The target is a HEPN domain-containing protein from Chitinophaga, possibly a single domain of it: MSNAPSFKEKANQNLISAKLLIDKHIYCSSVHCSFYYCLQNLLHVLFTKKKYDKAQFIADTKNNNTGTHLQASKLIGIEIAKVNMEDYKWYQKHFPELKKLREKADYSDEFIAQEEVHEALNKAQSIATLVNKI

The starting design is a 94-residue minibinder: SSSDDDDPNDTPEQKEVKKELFRLLVEFIEKLFDLVDKVKSEKDIDDLYKEYEKKVNDVMKKVPLSEASEKKHLDRLEEQYEYFLEELREKKRQ

Here is the predicted structure of the unmutated complex.
Amino acid sequence: MSNAPSFKEKANQNLISAKLLIDKHIYCSSVHCSFYYCLQNLLHVLFTKKKYDKAQFIADTKNNNTGTHLQASKLIGIEIAKVNMEDYKWYQKHFPELKKLREKADYSDEFIAQEEVHEALNKAQSIATLVNKI
Amino acid sequence: SSSDDDDPNDTPEQKEVKKELFRLLVEFIEKLFDLVDKVKSEKDIDDLYKEYEKKVNDVMKKVPLSEASEKKHLDRLEEQYEYFLEELREKKRQ
């Protein structure tokens, strides 16, 4: 039994945080939390449901700061494609859009609009629902 | 099948062809990921697409599907080809 939070528990904390930050009109941080809610659901599914080896996954992505996100996205995409091609095509469109919103929130000089913060949360929840079904 | 190409009137042979076409599409996608990850050339992606287009056509020659179904399977290859070609181009611009 682990004393540290699982990826599922971490994801749920990010979802709660994303919603609270919207209520406080703190939109950049909310988009950040929505993205990591999504990403941590991808990791949960990969390691718990699809039984990917954590050590091998880390070895494959070691020494690349953006490799973990891209590797998780790639492997999840392949797993979705194996089950449902229409869901895969939906994922191919929406995950990069969510990633771009997070990049805008974290690294750009631009404000995050109210529509964009809700888009990020809605996409993150939709992706999480999809990946937990595969 | 998770595809909207499911037809209750398909013969067992047509069902097997559709399963093989689905397998080929997933295999094509896996290889496209590998080419983009390794930052290969656009020619490598073109060559892979031509290879899989031939494989799909060869499978459909064995047991004909409707014109709409055959077009759907070929369109799926083309859509993935175009998606990954743009992904490679974006990666090279970075």
């Amino acid at each position: 039994m682990s004393n540290a939070p699982s990826f599922k528990e971490k994801a749920n904390q990010n979802l709660i945080s994303a919603k609270l930050l919207i209520d406080k009109h703190i939109y950049c941080s909310s988009v950040h939390c929505s993205f990591y809610y999504c990403l941590q659901n991808l990791l949960h599914v990969l390691f718990t449901k699809k039984k990917y080896d954590k050590a091998q996954f880390i070895a494959d992505t070691k020494n690349n700061n953006t490799g973990t996100h891209l590797q998780a996205s790639k492997l999840i995409g392949i797993e979705i494609a194996k089950v449902n091609m229409e869901d895969y095509k939906w994922y191919q469109k929406h995950f990069p859009e969510l990633k771009k919103l997070r990049e805008k929130a974290d690294y750009s000089d631009e404000f995050i609009a109210q529509e964009e913060v809700h888009e990020a949360l809605n996409k993150a929840q939709s992706i999480a629902t999809l990946v937990n079904k595969i | 099948s998770s595809s909207d190409d499911d037809d209750p009137n398909d013969t067992p042979e047509q069902k097997e062809v559709k399963k093989e076409l689905f397998r080929l599409l997933v295999e094509f996608i896996e290889k496209l990921f590998d080419l983009v990850d390794k930052v290969k050339s656009e020619k490598d992606i073109d060559d892979l697409y031509k290879e899989y287009e031939k494989k799909v056509n060869d499978v459909m020659k064995k047991v004909p599907l409707s014109e709409a179904s055959e077009k759907k399977h070929l369109d799926r290859l083309e859509e993935q080809y175009e998606y990954f070609l743009e992904e490679l181009r974006e990666k090279k611009r970075q």

The site is mostly helical. The binder's first helix lies against target Lys74, Ile78, Lys82, Met85 and Tyr88, while its third helix meets Met85, Glu86, Lys89 and Gln92. Every structure and every effect on binding described here is computed, not measured. Each candidate carries replacements in the binder and is compared with the working design, the best so far.

What happens with methionine in place of Ile29, aspartate in place of Glu30 and aspartate in place of Gln80? Ile29 packs against target Met85 and Tyr88, Glu30 rests on Ile78, and Gln80 hydrogen-bonds to Gln92.

Result: The combination is predicted to impair binding severely, and no reliable complex emerges. With both helices altered, no single replacement can be blamed.

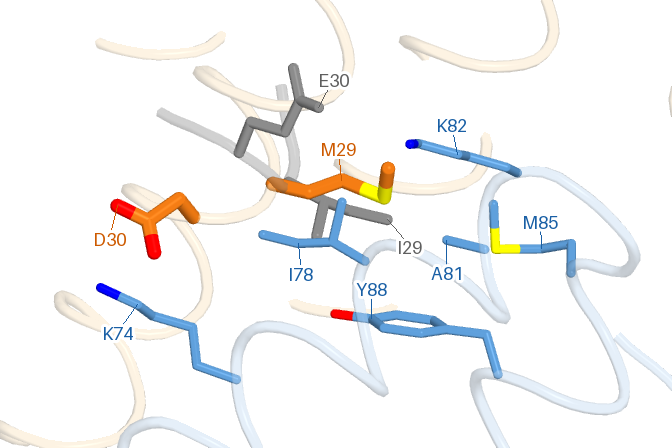
Methionine in place of Ile29 and aspartate in place of Glu30 near target Ile78, Met85 and Tyr88, with old side chains gray, new ones orange and target residues blue. Here and below, any dashes link polar atoms that lie close in one sampled model; a bond that most other predictions lack is treated as absent in the text.

How about leucine in place of Glu30, glutamine in place of Glu79 and phenylalanine in place of Tyr83? Glu30 touches target Ile78, Glu79 forms a salt bridge with Lys89, and Tyr83 leans on Gln92.

Result: Affinity is expected to fall sharply, and the binder's placement becomes uncertain. Two charges and a hydroxyl disappear together, so their effects cannot be separated.

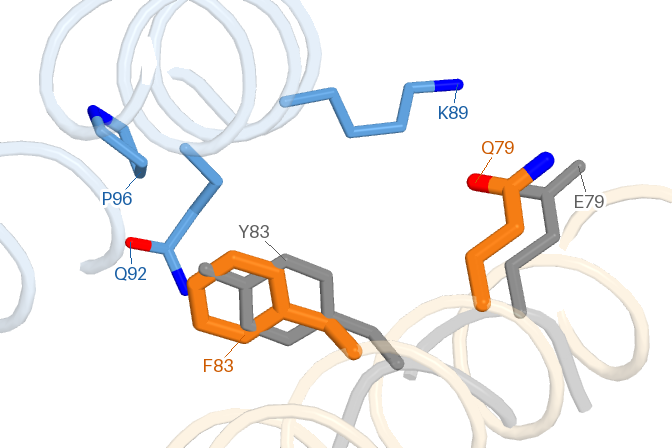
Phenylalanine in place of Tyr83 and glutamine in place of Glu79, near target Lys89 and Gln92.

What does tyrosine in place of Gln80 do by itself? The glutamine hydrogen-bonds to target Gln92.

Result: This one replacement is predicted to impair binding greatly, leaving no dependable binding mode. A rigid ring probably cannot reproduce the fit and hydrogen bonding of the slimmer amide.

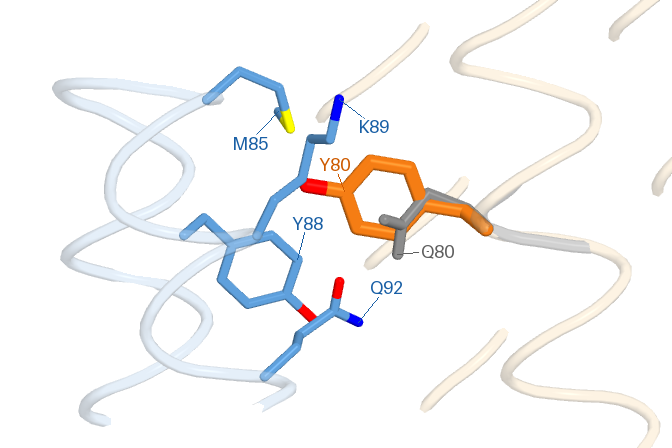
Tyrosine in place of Gln80, overlaid on the earlier pose, near target Tyr88 and Gln92.

What follows from isoleucine in place of Val26, glycine in place of Arg76 and isoleucine in place of Phe84? Val26 contacts target Lys82, Arg76 lies on Met85 and pairs with Glu86, and Phe84 grazes Tyr88 and Gln92.

Result: These changes are expected to reduce affinity. Ile26 reaches target Ala81 as well as Lys82, but Gly76 and Ile84 keep no stable contact. Losing the arginine's packing and salt bridge is a plausible cause, and glycine also tends to destabilize helices.

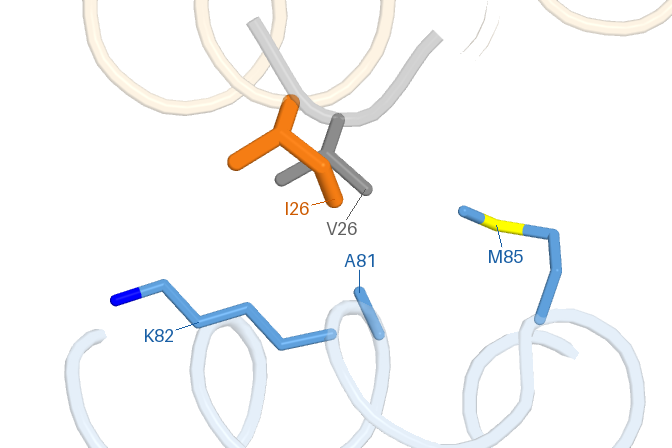
Isoleucine in place of Val26, beside target Ala81 and Lys82.

What about tyrosine in place of Phe22, arginine in place of Leu25 and alanine in place of Phe84? Phe22 and Leu25 both contact target Met85, Phe22 also meets Lys82, and Phe84 brushes Tyr88 and Gln92.

Result: The trio is predicted to impair binding heavily, with no trustworthy arrangement of the two proteins. Arginine's charge may suit the greasy Met85 poorly, although it is not tested alone.

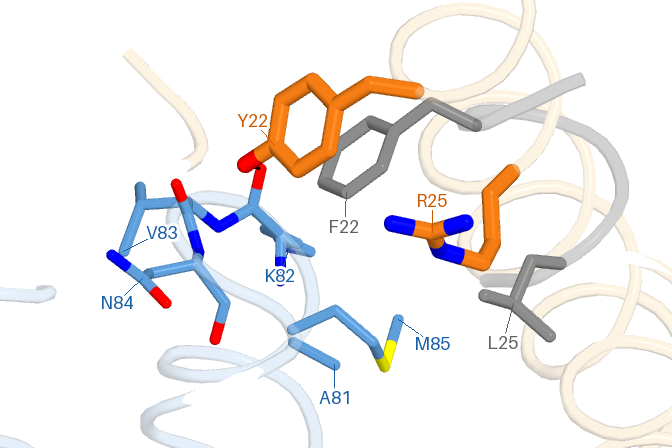
Tyrosine in place of Phe22 and arginine in place of Leu25, near target Lys82 and Met85.

What comes of lysine in place of Phe22? The ring sits against target Lys82 and Met85.

Result: Lysine is predicted to improve binding, and this candidate becomes the working design. Lys22 packs against target Lys82 and Val83 and hydrogen-bonds to the backbone of both. Binder Val26 also gains contact with Ala81, and Gln80 with Met85. Backbone carbonyls at the end of a helix often lack partners, so this spot probably rewards a hydrogen-bond donor, which phenylalanine's ring lacks.

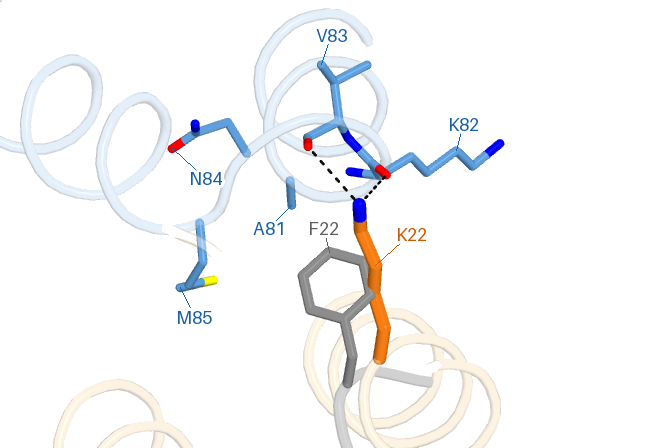
Lysine in place of Phe22, beside target Lys82 and Val83.

How does methionine in place of Gln80 fare? The glutamine now packs against target Met85 and Tyr88 while bonding to Gln92.

Result: A large reduction in affinity is expected, and no convincing complex forms. Methionine is close to glutamine in size, so the amide's hydrogen bonding seems to matter beyond simply filling space.

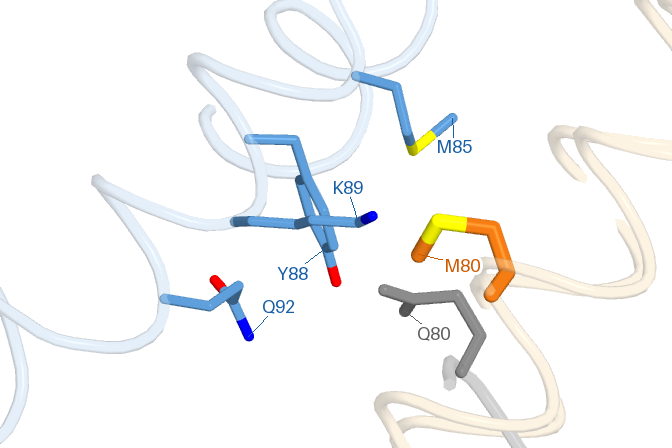
Methionine in place of Gln80, near target Met85, Tyr88 and Gln92.

What happens with glutamine in place of Lys22, glutamine in place of Asp37 and tyrosine in place of Glu79? Lys22 bonds to the target backbone at Lys82 and Val83, while Asp37 and Glu79 form salt bridges with Lys74 and Lys89.

Result: Predicted binding is about the same, so the working design stays. Gln22 bonds to the backbone of target Ala81, Gln37 touches Asn64, and Tyr79 lies along Lys89. Binder Asp4 gains contact with Glu86, while Gln80 loses Met85. The new contacts may offset the two lost salt bridges.

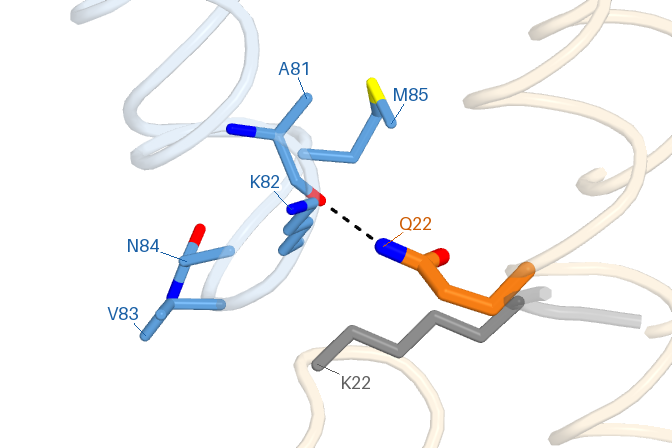
Glutamine in place of Lys22, near target Ala81, Lys82 and Val83.

What of leucine in place of Phe33, leucine in place of Gln80 and tryptophan in place of Phe84? Phe33 covers target Lys74 and Ile78, Gln80 meets Met85, Tyr88 and Gln92, and Phe84 skims the latter two.

Result: Together they are expected to reduce affinity drastically, and the binder finds no credible position. Losing the amide at 80 could be enough, judging by the earlier single replacements, but the other two may contribute.

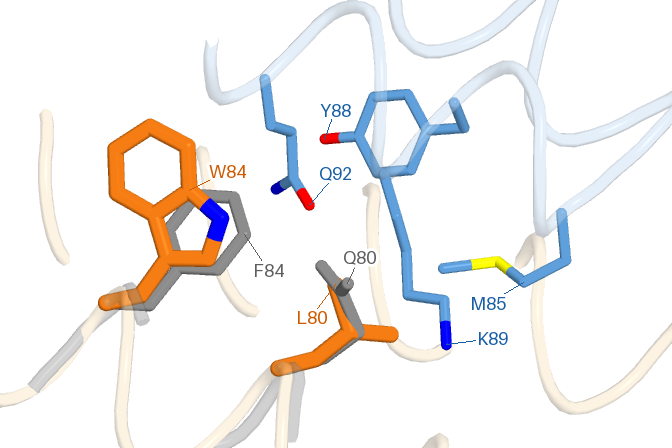
Leucine in place of Gln80 and tryptophan in place of Phe84, overlaid on the earlier pose, near target Tyr88 and Gln92.

What does lysine in place of Ser3 do? This serine, in the binder's N-terminal loop, hydrogen-bonds to target Asn84.

Result: Little change in affinity is expected, and the serine stays. Lys3 makes no lasting contact, suggesting that the bond from this loop contributes little.

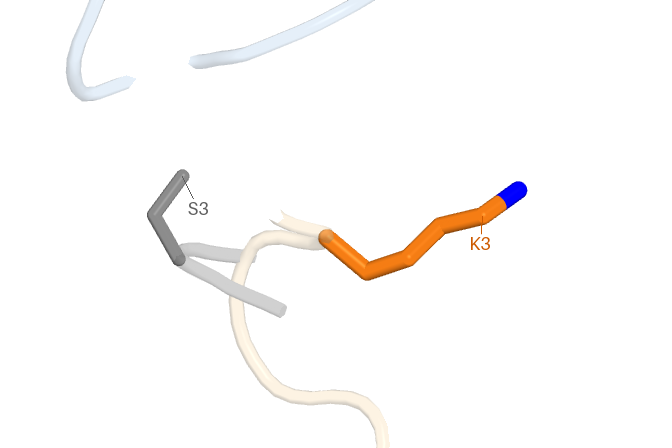
Lysine in place of Ser3, with the old binder overlaid on the new pose and no target residue close enough to draw.

And asparagine in place of Ser2? This neighboring loop residue has no consistent contact with the target.

Result: The replacement is predicted to leave binding essentially unchanged and is set aside. Asn2 only brushes target Val83, probably too lightly to matter.

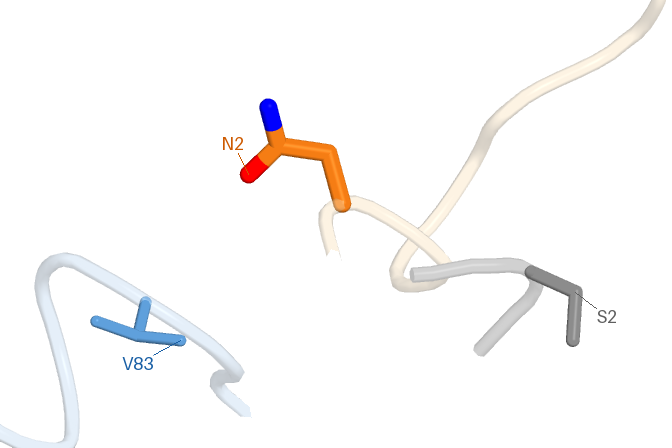
Asparagine in place of Ser2 near target Val83, with the old binder overlaid on the new pose.

What follows from phenylalanine in place of Leu25, proline in place of Ile29 and lysine in place of Phe33? Along one face of the first helix, Leu25 touches target Met85, Ile29 meets Met85 and Tyr88, and Phe33 meets Lys74 and Ile78.

Result: This set is predicted to impair binding profoundly, with no reliable pose remaining. Proline may break the helix, and lysine would bring a positive charge toward target Lys74, but neither effect is isolated.

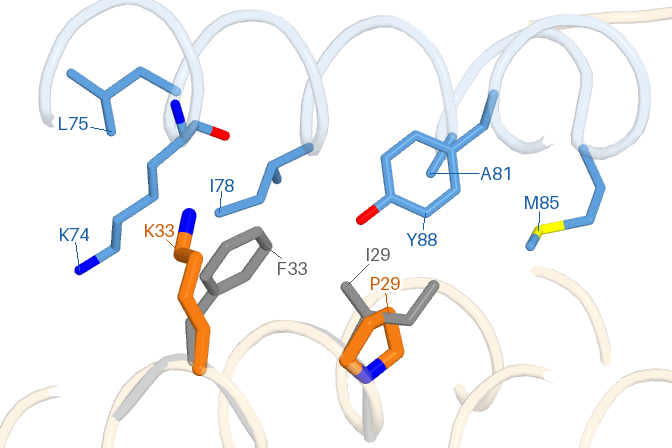
Lysine in place of Phe33 and proline in place of Ile29, overlaid on the earlier pose, near target Lys74, Ile78 and Met85.

How about tryptophan in place of Glu79, glutamine in place of Tyr83 and glutamine in place of Phe84? Glu79 pairs with target Lys89, Tyr83 rests on Gln92, and Phe84 lightly touches Tyr88 and Gln92.

Result: The candidate is expected to have reduced affinity. Trp79 spreads across target Met85, Tyr88, Lys89 and Gln92, and binder Gln80 gains a hydrogen bond to Tyr88. However, Gln83 loses contact and Gln84 only grazes Gln92. Binder Lys22 also stops packing on Val83, Ile29 leaves Met85, and Arg76 loses its salt bridge to Glu86. The broad new contact apparently fails to repay these losses.

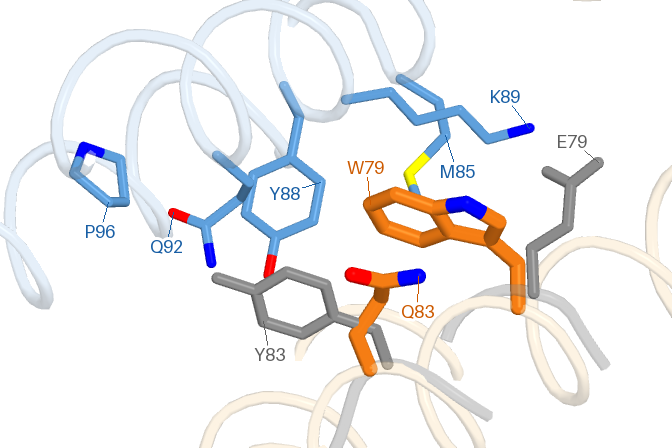
Tryptophan in place of Glu79 and glutamine in place of Tyr83, near target Tyr88, Lys89 and Gln92.

What comes of asparagine in place of Ser2, histidine in place of Lys22 and lysine in place of Asp46? Lys22 packs and hydrogen-bonds at target Lys82 and Val83. Neither Ser2 nor Asp46, in the second helix, holds a stable contact.

Result: The three are expected to enhance affinity, and all pass into the working design. His22 bonds to the backbone of target Ala81 and packs against Lys82, Asn2 grazes Val83 and Met85, and Lys46 stays clear of the target. Binder Asp4 loses a hydrogen bond to the Met85 backbone, and Gln80 its packing on that residue. Histidine may help by combining a donor with a flat ring, especially as Asn2 alone made little difference, but the credit cannot be assigned.

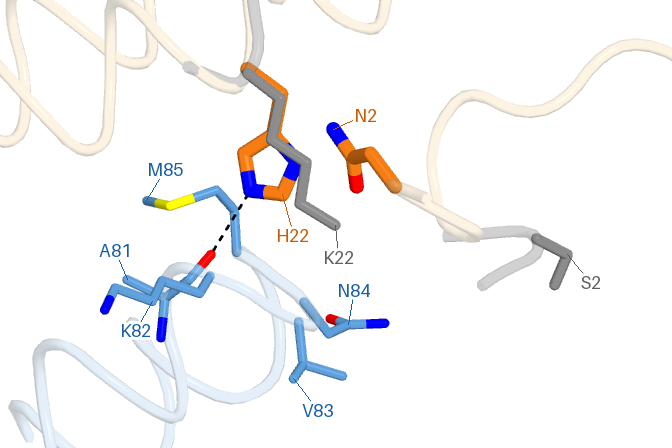
Histidine in place of Lys22 and asparagine in place of Ser2, near target Ala81, Lys82 and Val83.

What does aspartate in place of Glu67 do? This third-helix residue makes no regular contact with the target.

Result: No real shift in binding is predicted, and Glu67 stays. Asp67 keeps the charge and likewise makes no contact. Binder Ser3 loses its bond to target Asn84, again with little apparent cost.

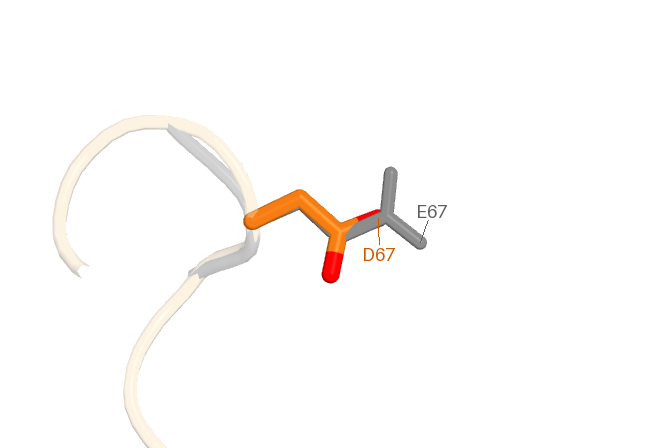
Aspartate in place of Glu67, with no target residue close enough to draw.

What about tyrosine in place of His73? This residue, also in the third helix, has no steady partner on the target.

Result: Expected affinity holds level, and the histidine is kept. Tyr73 does not engage the target either, which probably explains the indifference.

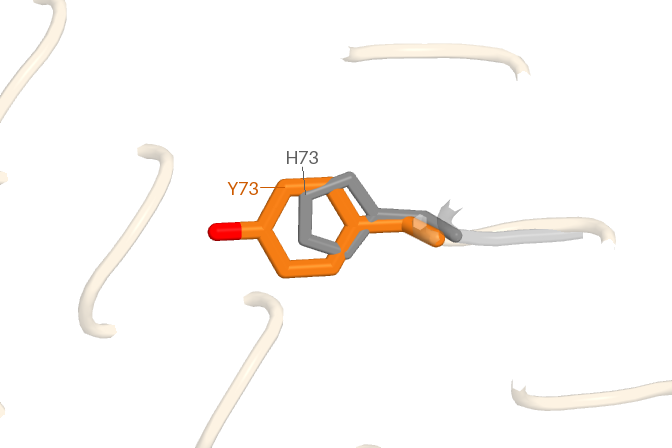
Tyrosine in place of His73, with no target residue near enough to show.

What happens with lysine in place of Glu30? The glutamate lies against target Ile78.

Result: The charge reversal is predicted to leave binding much as it is and is not adopted. Lys30 still packs on Ile78, though it sits near the like-charged target Lys82. The hydrocarbon stretch common to both side chains may matter more than the charge.

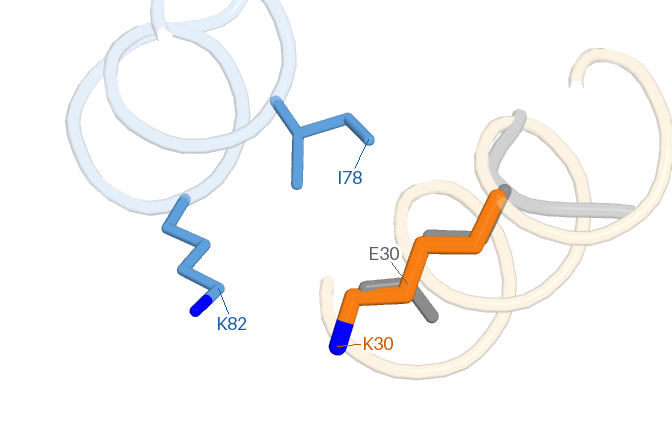
Lysine in place of Glu30, beside target Ile78 and Lys82.

How does tyrosine in place of Phe84 fare? The phenylalanine makes only glancing contact with target Tyr88 and Gln92.

Result: The added hydroxyl is predicted to impair binding, so Phe84 remains. Tyr84 hydrogen-bonds to target Tyr88, and binder Asp34 gains a salt bridge with Lys74. These gains do not explain the decline.

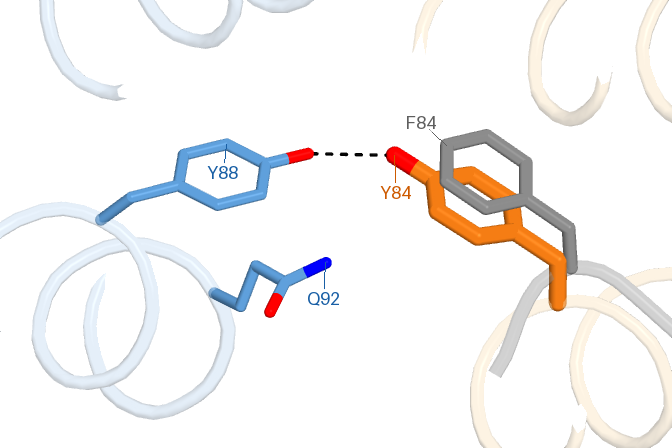
Tyrosine in place of Phe84, near target Tyr88 and Gln92.

What does arginine in place of Ile29 do? The isoleucine nestles against target Met85 and Tyr88.

Result: Arginine is expected to reduce affinity steeply, and no dependable complex is found. A long, charged side chain probably cannot be accommodated against this nonpolar patch.

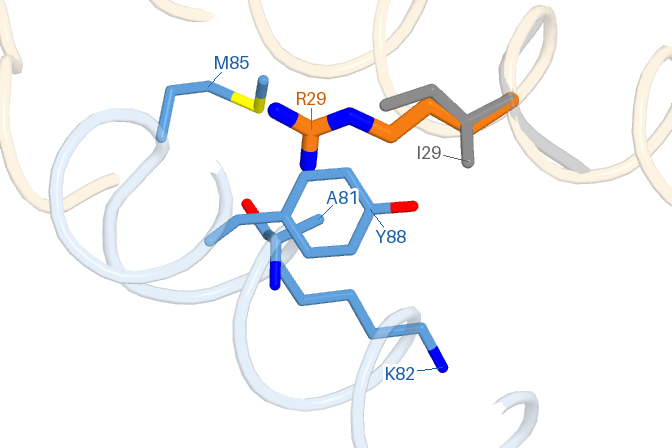
Arginine in place of Ile29, overlaid on the earlier pose, near target Met85 and Tyr88.

The best design overall has asparagine in place of Ser2, histidine in place of Phe22 and lysine in place of Asp46. It is predicted to bind far better than the starting design, and its interface is modelled with confidence.

Its sequence is: SNSDDDDPNDTPEQKEVKKELHRLLVEFIEKLFDLVDKVKSEKDIKDLYKEYEKKVNDVMKKVPLSEASEKKHLDRLEEQYEYFLEELREKKRQ

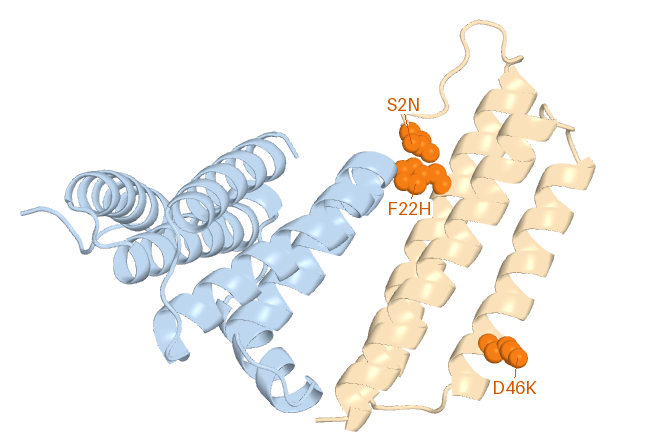
The final complex, with the target pale blue, the binder pale orange and the side chains that differ from the start as orange spheres.

What does this target want from a binder? The predictions favor a nonpolar strip on the first helix: Leu25 and Ile29 against target Met85 and Tyr88, Val26 against Ala81 and Lys82, and Phe33 against Lys74 and Ile78. Of these, only Ile29 is tested alone. At binder position 22 they favor a side chain that can hydrogen-bond to the target backbone around Ala81 to Val83, such as histidine or lysine.

On the third helix, they favor glutamine at 80 facing target Gln92, with Phe84 and probably Arg76 and Tyr83 retained. The salt bridges from binder Asp37 and Glu79 look exchangeable when other contacts compensate, and position 30 accepts either charge. Single changes at 2, 3, 67 and 73 make little difference.

The predictions argue against placing a charge at 29, giving up the amide at 80 or adding a hydroxyl at 84, and they caution that extra contacts do not necessarily make a better design.